Student: The target is a bacterial BsuBI/PstI restriction endonuclease domain-containing protein, and the binder is a nanobody, numbered sequentially along its chain.

Target: MPDIVIYDSYKEWLFLIEVVTSHGPVSPKRVIELEDFTKECKAGKVYVTAFPDKTEFKKHVADIAWETEVWIAENPDHMIHFNGDRFIGPRN

Starting design: EVQLVESGGGTVQPGGSLRLSCEVSGTGITINELGWDRQAPGKQRELVATIDSDGKTEYADSVKGRFAISRDKDKNTVYLEMNNLKPEDTAVYYCDVTWRYETIPSWTFSWGQGTQVTVSS

Predicted structure:
């Protein structure tokens, strides 16, 4: 189960957020689990790993799945696309 | 998208020095922050140093006073000067960047393949 689930009904986007203090980041293995967990959901999915600061974020860089999102509480204005090219919208 | 190419790693004796370089290439990009992380075998990856677009730097406590991060304003290149190296500094060092396309208001984080630094007596 993800730590936080937020549904934006206007966009029909489902945000699945892992807070690193209680779980590990959204890893490649975790993406598979989340895809299976949400397979009957029609909403676009955005998988997010939330960190308190960049020091904690940097500890997990090798573990985070590419093409997922990162949010850092000390710099809360922006969600950061992790690797790849850019955020292009939610997953199917 | 961007490419990061690290160089300058190698083997040195304790007390020695190395200079790491990382060239960030990409078309039509703006860089927010550049940095270096490292990971020793069997250990958790850790932040070493960062430098933002204003030139503000941040260092891990374990490297303060020994390492210096800098960037070349005219090239998207970041350097890490490593002095008084210790066996505990042995690790793969990774360059990373937070960047965006100039035409797009969202940031992306990317990191390189790393360069090995070995400090052995």
């Amino acid at each position: 189960m993800p730590d936080i689930v937020i549904y934006d009904s206007y966009k029909e986007w489902l945000f699945l957020i892992e807070v690193v203090t209680s779980h590990g980041p959204v890893s490649p293995k975790r993406v598979i689990e989340l895809e299976d967990f949400t397979k009957e959901c029609k909403a676009g999915k955005v998988y997010v790993t939330a960190f308190p600061d960049k020091t904690e974020f940097k500890k997990h860089v090798a573990d985070i799945a590419w093409e997922t999102e990162v949010w850092i509480a000390e710099n809360p204005d922006h969600m950061i696309h992790f690797n790849g090219d850019r955020f292009i919208g939610p997953r199917n | 998208e961007v490419q990061l190419v690290e160089s300058g790693g190698g083997t040195v004796q304790p007390g020695g020095s190395l200079r790491l370089s990382c060239e960030v290439s990409g078309t039509g990009i703006t860089i927010n922050e550049l940095g270096w992380d490292r990971q020793a075998p069997g250990k958790q990856r850790e932040l070493v140093a960062t430098i933002d677009s204003d030139g503000k730097t941040e260092y891990a406590d374990s490297v303060k006073g020994r390492f210096a991060i800098s960037r070349d304003k005219d090239k998207n290149t970041v350097y890490l000067e490593m002095n008084n190296l210790k066996p505990e500094d042995t690790a793969v060092y990774y360059c990373d960047v937070t960047w965006r396309y100039e035409t797009i208001p969202s940031w992306t984080f990317s990191w390189g393949q790393g360069t090995q630094v070995t400090v052995s007596s």

How does the nanobody sit?

Tutor: The structures and binding outcomes here are all computed predictions, not measurements. The binder's CDR3 runs along a target strand, with backbone hydrogen bonds from W107 and F109 to target H81, and reaches the loop bearing target D85 and R86. Against a target helix, binder E33 and E58 form salt bridges with K54, while binder D37 and D96 do so with K58.

Student: What does F109V do in CDR3?

Tutor: Predicted binding is far weaker. The phenylalanine nestles among target F57, K58, V61 and F82, and with valine the binder cannot be placed reliably. Valine is probably too small for that space.

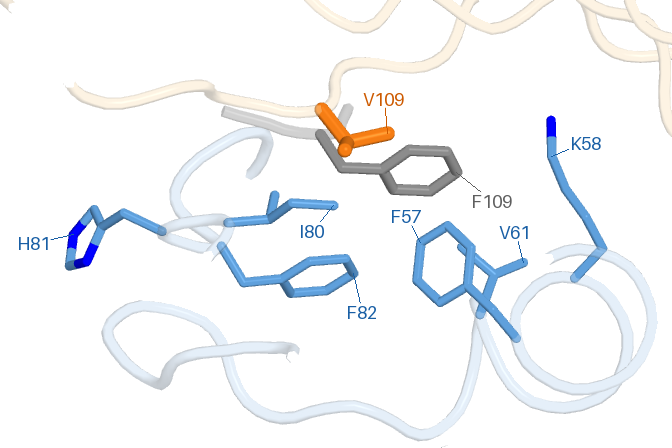
F109V beside target F57, K58, V61 and F82, with the old side chain gray, the new one orange and target residues blue. The close-ups each come from a single predicted structure, whose polar contacts are dashed; the description keeps to bonds found in a majority of the models.

Student: And T108Q, next door?

Tutor: Predicted binding is about the same. Threonine rests on target H81 and hydrogen-bonds to the D85 backbone, whereas glutamine only brushes the area. Binder F109 loses its bond to target N83, but binder W107 gains contact with target I80, perhaps compensating. The change is not kept.

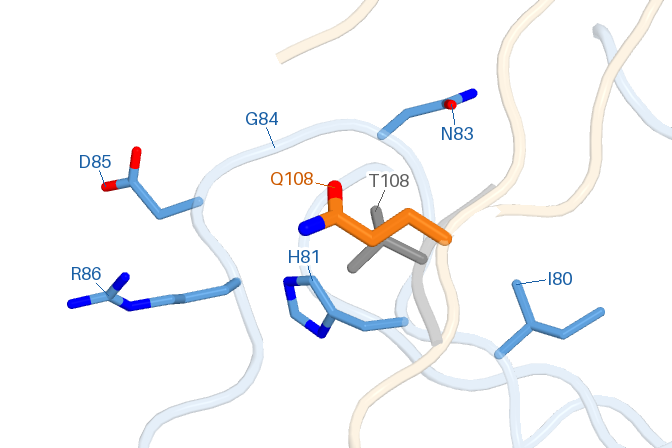
T108Q near target I80, H81, N83 and D85.

Student: What about D96S/W107F/F109Q?

Tutor: This is predicted to destabilize the complex greatly, and no dependable arrangement emerges. It removes an acid that pairs with target K58 and puts a polar side chain in F109's largely nonpolar site. The F109V result makes the latter a suspect, but this step cannot separate the three changes.

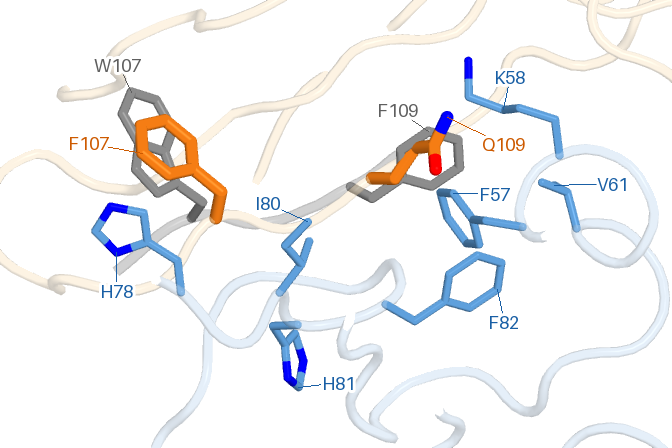
F109Q and W107F laid onto the earlier design's pose, near target F57, V61, H78 and F82.

Student: How does T50S in CDR2 fare?

Tutor: Predicted binding hardly moves. Serine keeps the hydroxyl and its hydrogen bond to target K54, although binder L47 loses contact with that lysine. The methyl seems dispensable, and the starting design remains the running best.

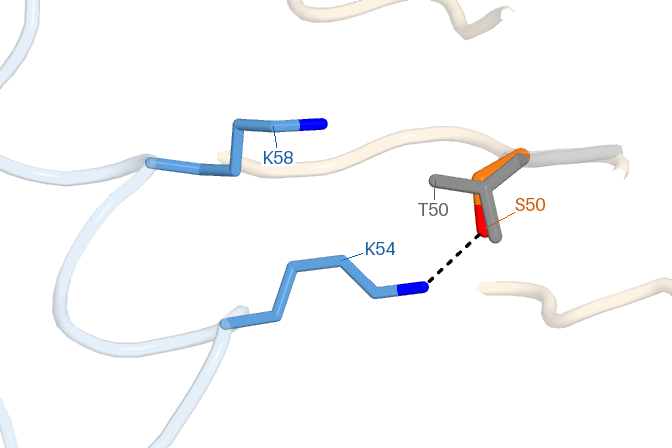
T50S with target K54 and K58.

Student: Back in CDR3, what about T98I?

Tutor: The variant is predicted to bind more tightly and becomes the running best. Threonine has no lasting target contact, and isoleucine only grazes target I80. Extra nonpolar surface may help, but so faint a contact explains little.

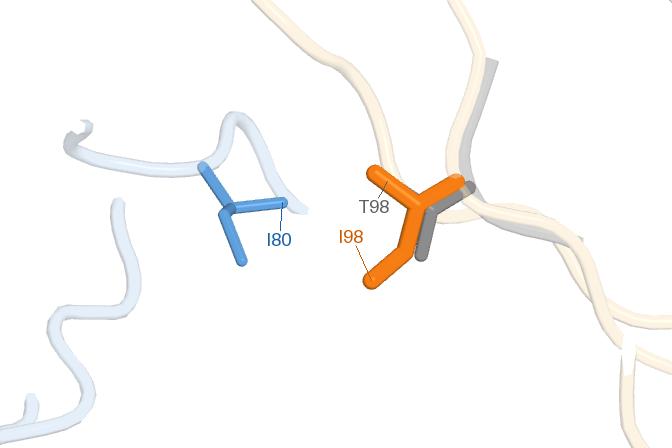
T98I near target I80.

Student: Does I104L make a difference?

Tutor: Predicted binding is weaker, so isoleucine stays. Both side chains lie against target R86, so the contacts do not explain the drop. Their different branching may affect the fit.

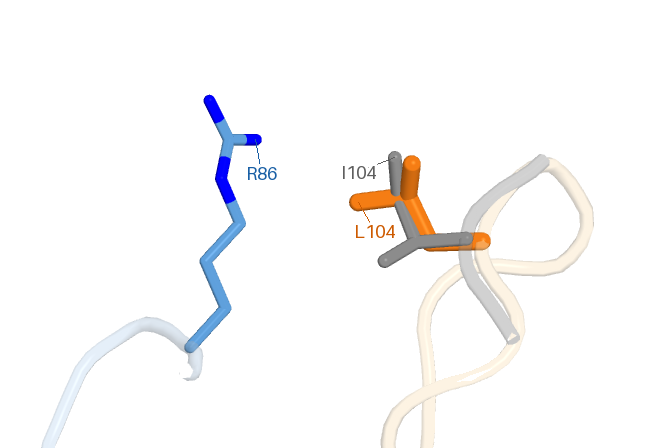
I104L beside target R86.

Student: What happens with W99P?

Tutor: It is predicted to destabilize the complex. Tryptophan leans on target D85, and proline loses that contact. Binder Y101 also lets go of target R86, and binder T108 of target H81 and D85, suggesting that the loop shifts.

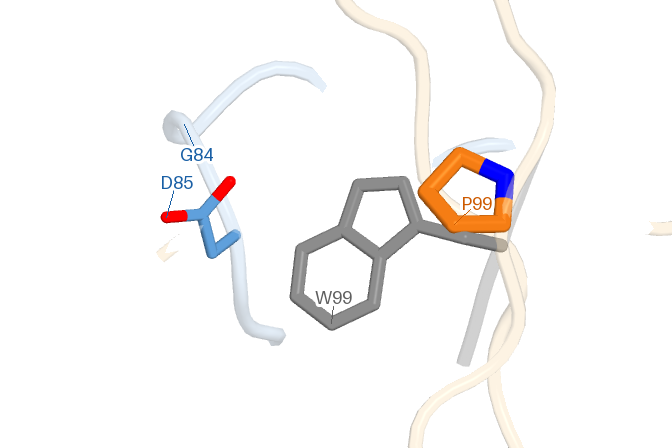
W99P near target G84 and D85.

Student: And Y101R?

Tutor: This variant is predicted to bind more weakly. Tyrosine hydrogen-bonds to target D85 and lies across D85 and R86. Arginine might seem a partner for the aspartate, but it ends up near R86, where like charges probably repel. Binder W99 and T108 lose their D85 contacts too.

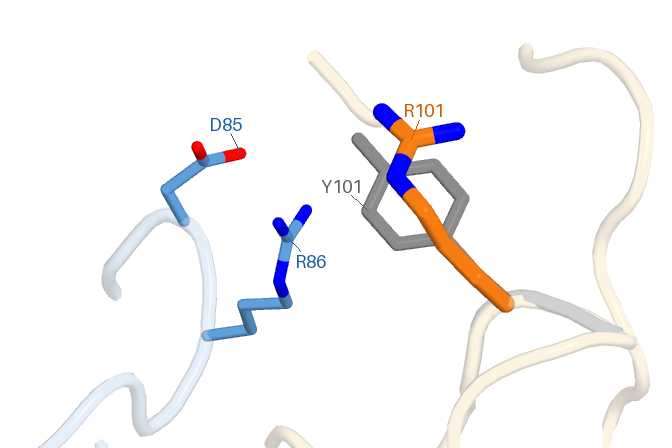
Y101R with target D85 and R86.

Student: What does W99G do?

Tutor: Predicted binding is weaker. Glycine has no side chain to lay against target D85. Binder Y101 also loses D85, and binder T50 its bond to target K54. Since both rigid proline and flexible glycine fall short, the tryptophan's bulk probably helps organize this patch.

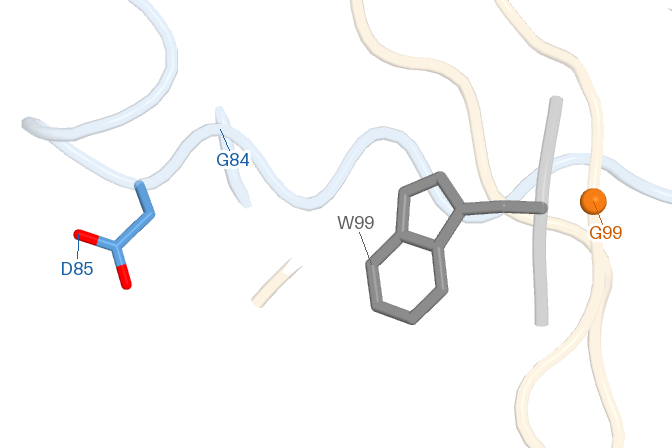
W99G near target G84 and D85.

Student: How about E33D/E58N/T108E, one change in each CDR?

Tutor: Together they make predicted binding much weaker. Binder D33 keeps the salt bridge to target K54, but N58 does not, and binder L47 and T50 lose their hold on that lysine. Binder E108 gives up threonine's hydrogen bond and brings negative charge near target D85. Either patch could account for the drop.

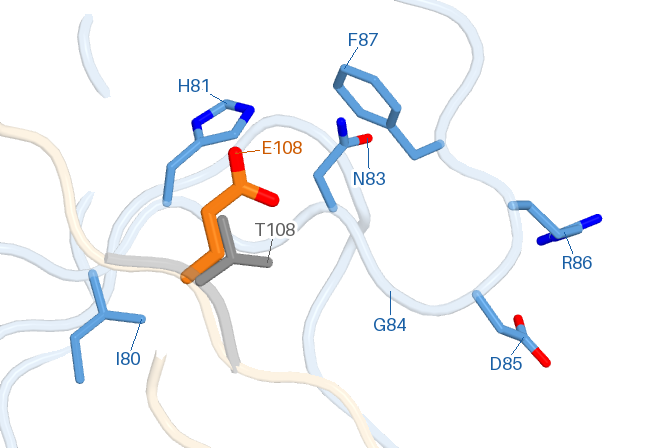
T108E among target I80, H81, D85 and F87.

Student: What comes of W107H?

Tutor: Predicted binding is essentially unchanged. Histidine still rests against target H78 and keeps the backbone hydrogen bond with H81, so a smaller ring appears sufficient. The running best still carries only T98I.

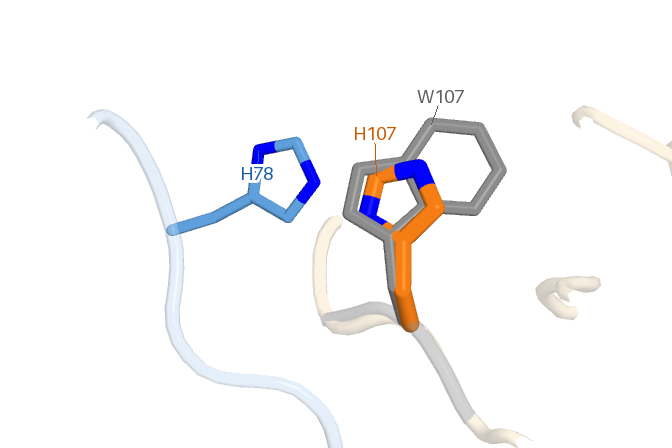
W107H beside target H78.

Student: And F109L?

Tutor: The binder is predicted to bind far more weakly, with no trustworthy placement. Leucine is nonpolar and larger than valine, so the site around target F57, V61 and F82 seems to need phenylalanine's flat shape as well as its hydrophobicity.

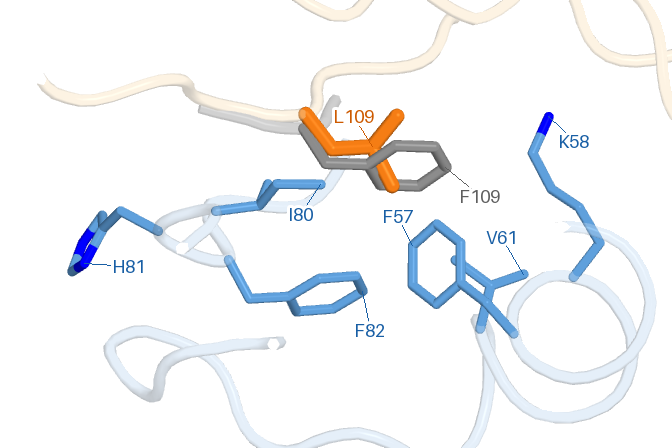
F109L among target F57, K58, V61 and F82.

Student: What about D96Y?

Tutor: That is predicted to destabilize the complex severely, leaving its geometry uncertain. Aspartate forms a salt bridge with target K58, which tyrosine cannot. Lost charge, added bulk or both may be responsible.

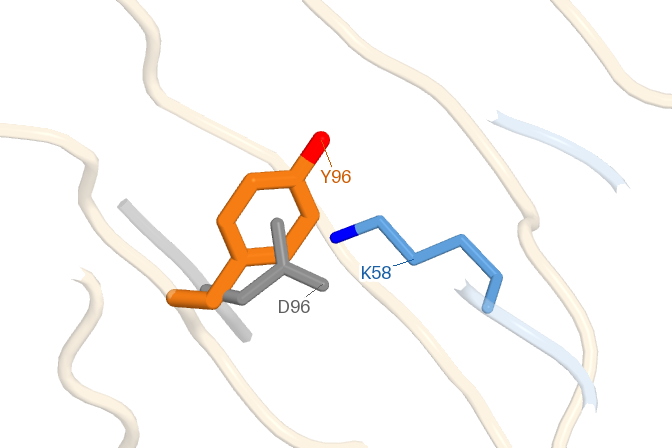
D96Y near target K58.

Student: What does N32I do in CDR1?

Tutor: Predicted binding is stronger, and the change joins T98I in the running best. Neither side chain makes a persistent target contact, but binder W107 now also meets target N75 and I80. The effect may be indirect, through how the loops settle.

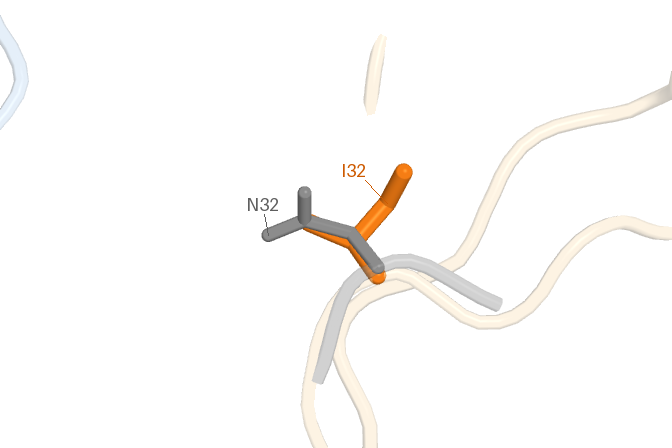
N32I, with no target residue close enough to draw.

Student: How does D54S/I104E/S106Q fare?

Tutor: It is predicted to stabilize the complex, and all three changes are carried forward. Binder E104 lies along target R86 as isoleucine does, and adds a salt bridge. Binder Q106 skims target F87, while binder position 54 has no steady partner before or after. The salt bridge is the likeliest explanation, though this step does not isolate it.

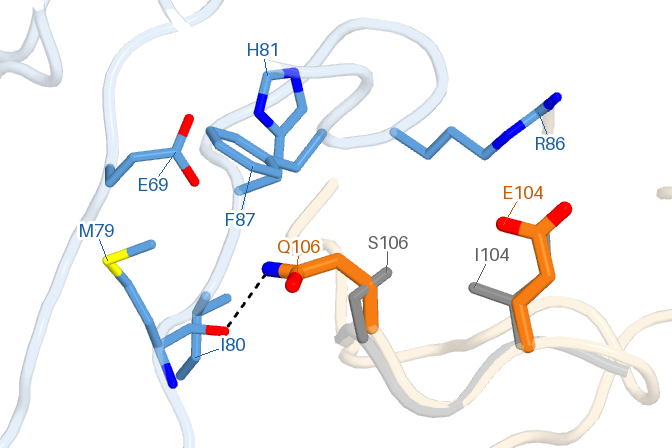
I104E and S106Q near target H81, R86 and F87.

Student: And E104R/Q106S/F109Y?

Tutor: Predicted binding is far weaker. Binder R104 loses the pairing with target R86, whose charge it shares, and S106 loses the light touch on target F87. Tyrosine keeps F109's side-chain neighbors but not its backbone bond to target N83, and binder W111 slips off target V61. The hydroxyl may fit poorly, but its share of the effect is unknown.

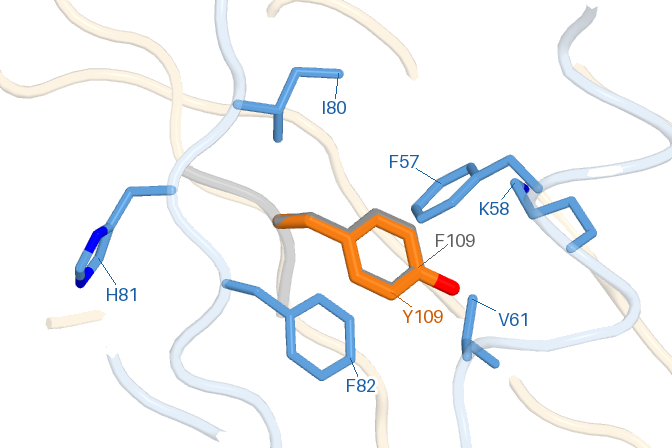
F109Y among target F57, K58, V61 and F82.

Student: What happens with Y101S?

Tutor: The variant is predicted to bind much more weakly. Serine loses tyrosine's contacts with target D85 and R86, and binder E1 and W99 also come away from D85. A hydroxyl alone seems insufficient without the ring's reach and surface.

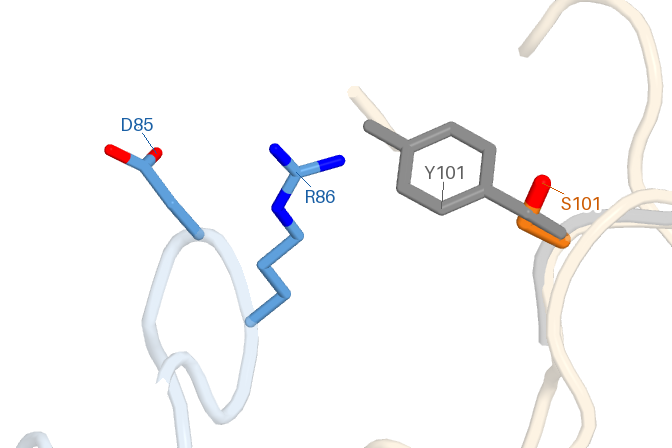
Y101S with target D85 and R86.

Student: What about E33Q/Q106V/F109W?

Tutor: The combination is predicted to destabilize the complex greatly, and no reliable binding mode is found. Binder Q33 lacks the charge that pairs with target K54, V106 replaces a residue with only a marginal contact, and tryptophan may be too large for F109's site. No single change can be blamed.

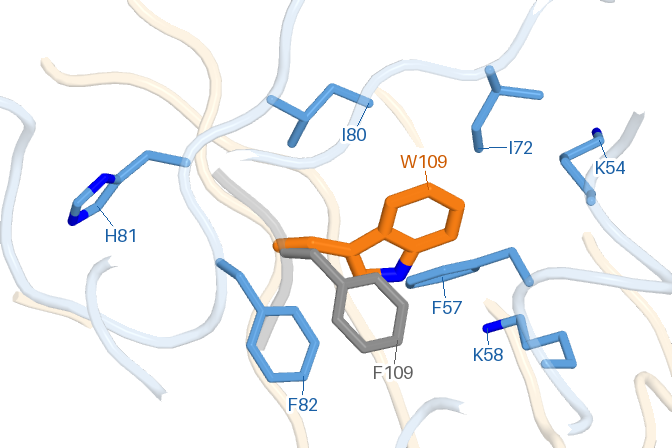
F109W near target K54, F57, K58 and F82.

Student: And E104S?

Tutor: Predicted binding is weaker, so glutamate stays. Serine loses both the packing and the salt bridge with target R86, and binder T108 loses its bond to target D85. This supports a contribution from E104 itself, without separating its charge from its length.

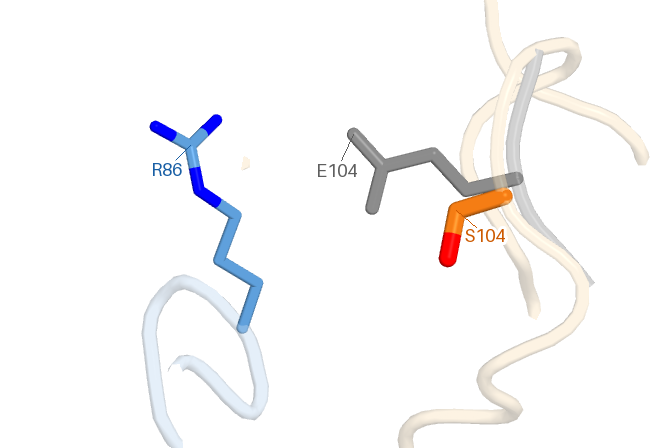
E104S beside target R86.

Student: Which design is best overall?

Tutor: The one carrying N32I/D54S/T98I/I104E/S106Q. It is predicted to bind far more tightly than the start, with a confidently modelled interface.

Final design: EVQLVESGGGTVQPGGSLRLSCEVSGTGITIIELGWDRQAPGKQRELVATIDSSGKTEYADSVKGRFAISRDKDKNTVYLEMNNLKPEDTAVYYCDVIWRYETEPQWTFSWGQGTQVTVSS

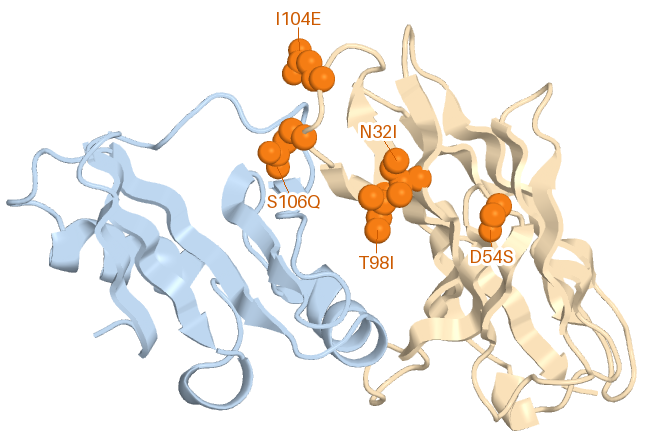
The final complex, with the target pale blue, the binder pale orange and side chains that differ from the start as orange spheres.

Student: So what does this target want from a binder?

Tutor: The predictions favor phenylalanine at binder position 109, seated among target F57, K58, V61 and F82, with its backbone bonded to target H81 and N83. Valine and leucine are strongly disfavored there. Glutamine, tyrosine and tryptophan appear only alongside other changes, but always with far weaker predicted binding.

Around that ring, they favor acids facing the target's basic residues: binder E33 and E58 at K54, binder D37 and D96 at K58, and binder E104 at R86. At the target's D85 loop, they favor the binder's large aromatics W99 and Y101. Isoleucines at binder positions 32 and 98 help despite little direct contact, while T50S, W107H and T108Q are each tolerated. The predictions argue against replacing F109, stripping the rings from positions 99 and 101, removing the acids that meet the target's lysines, or placing positive charge beside target R86.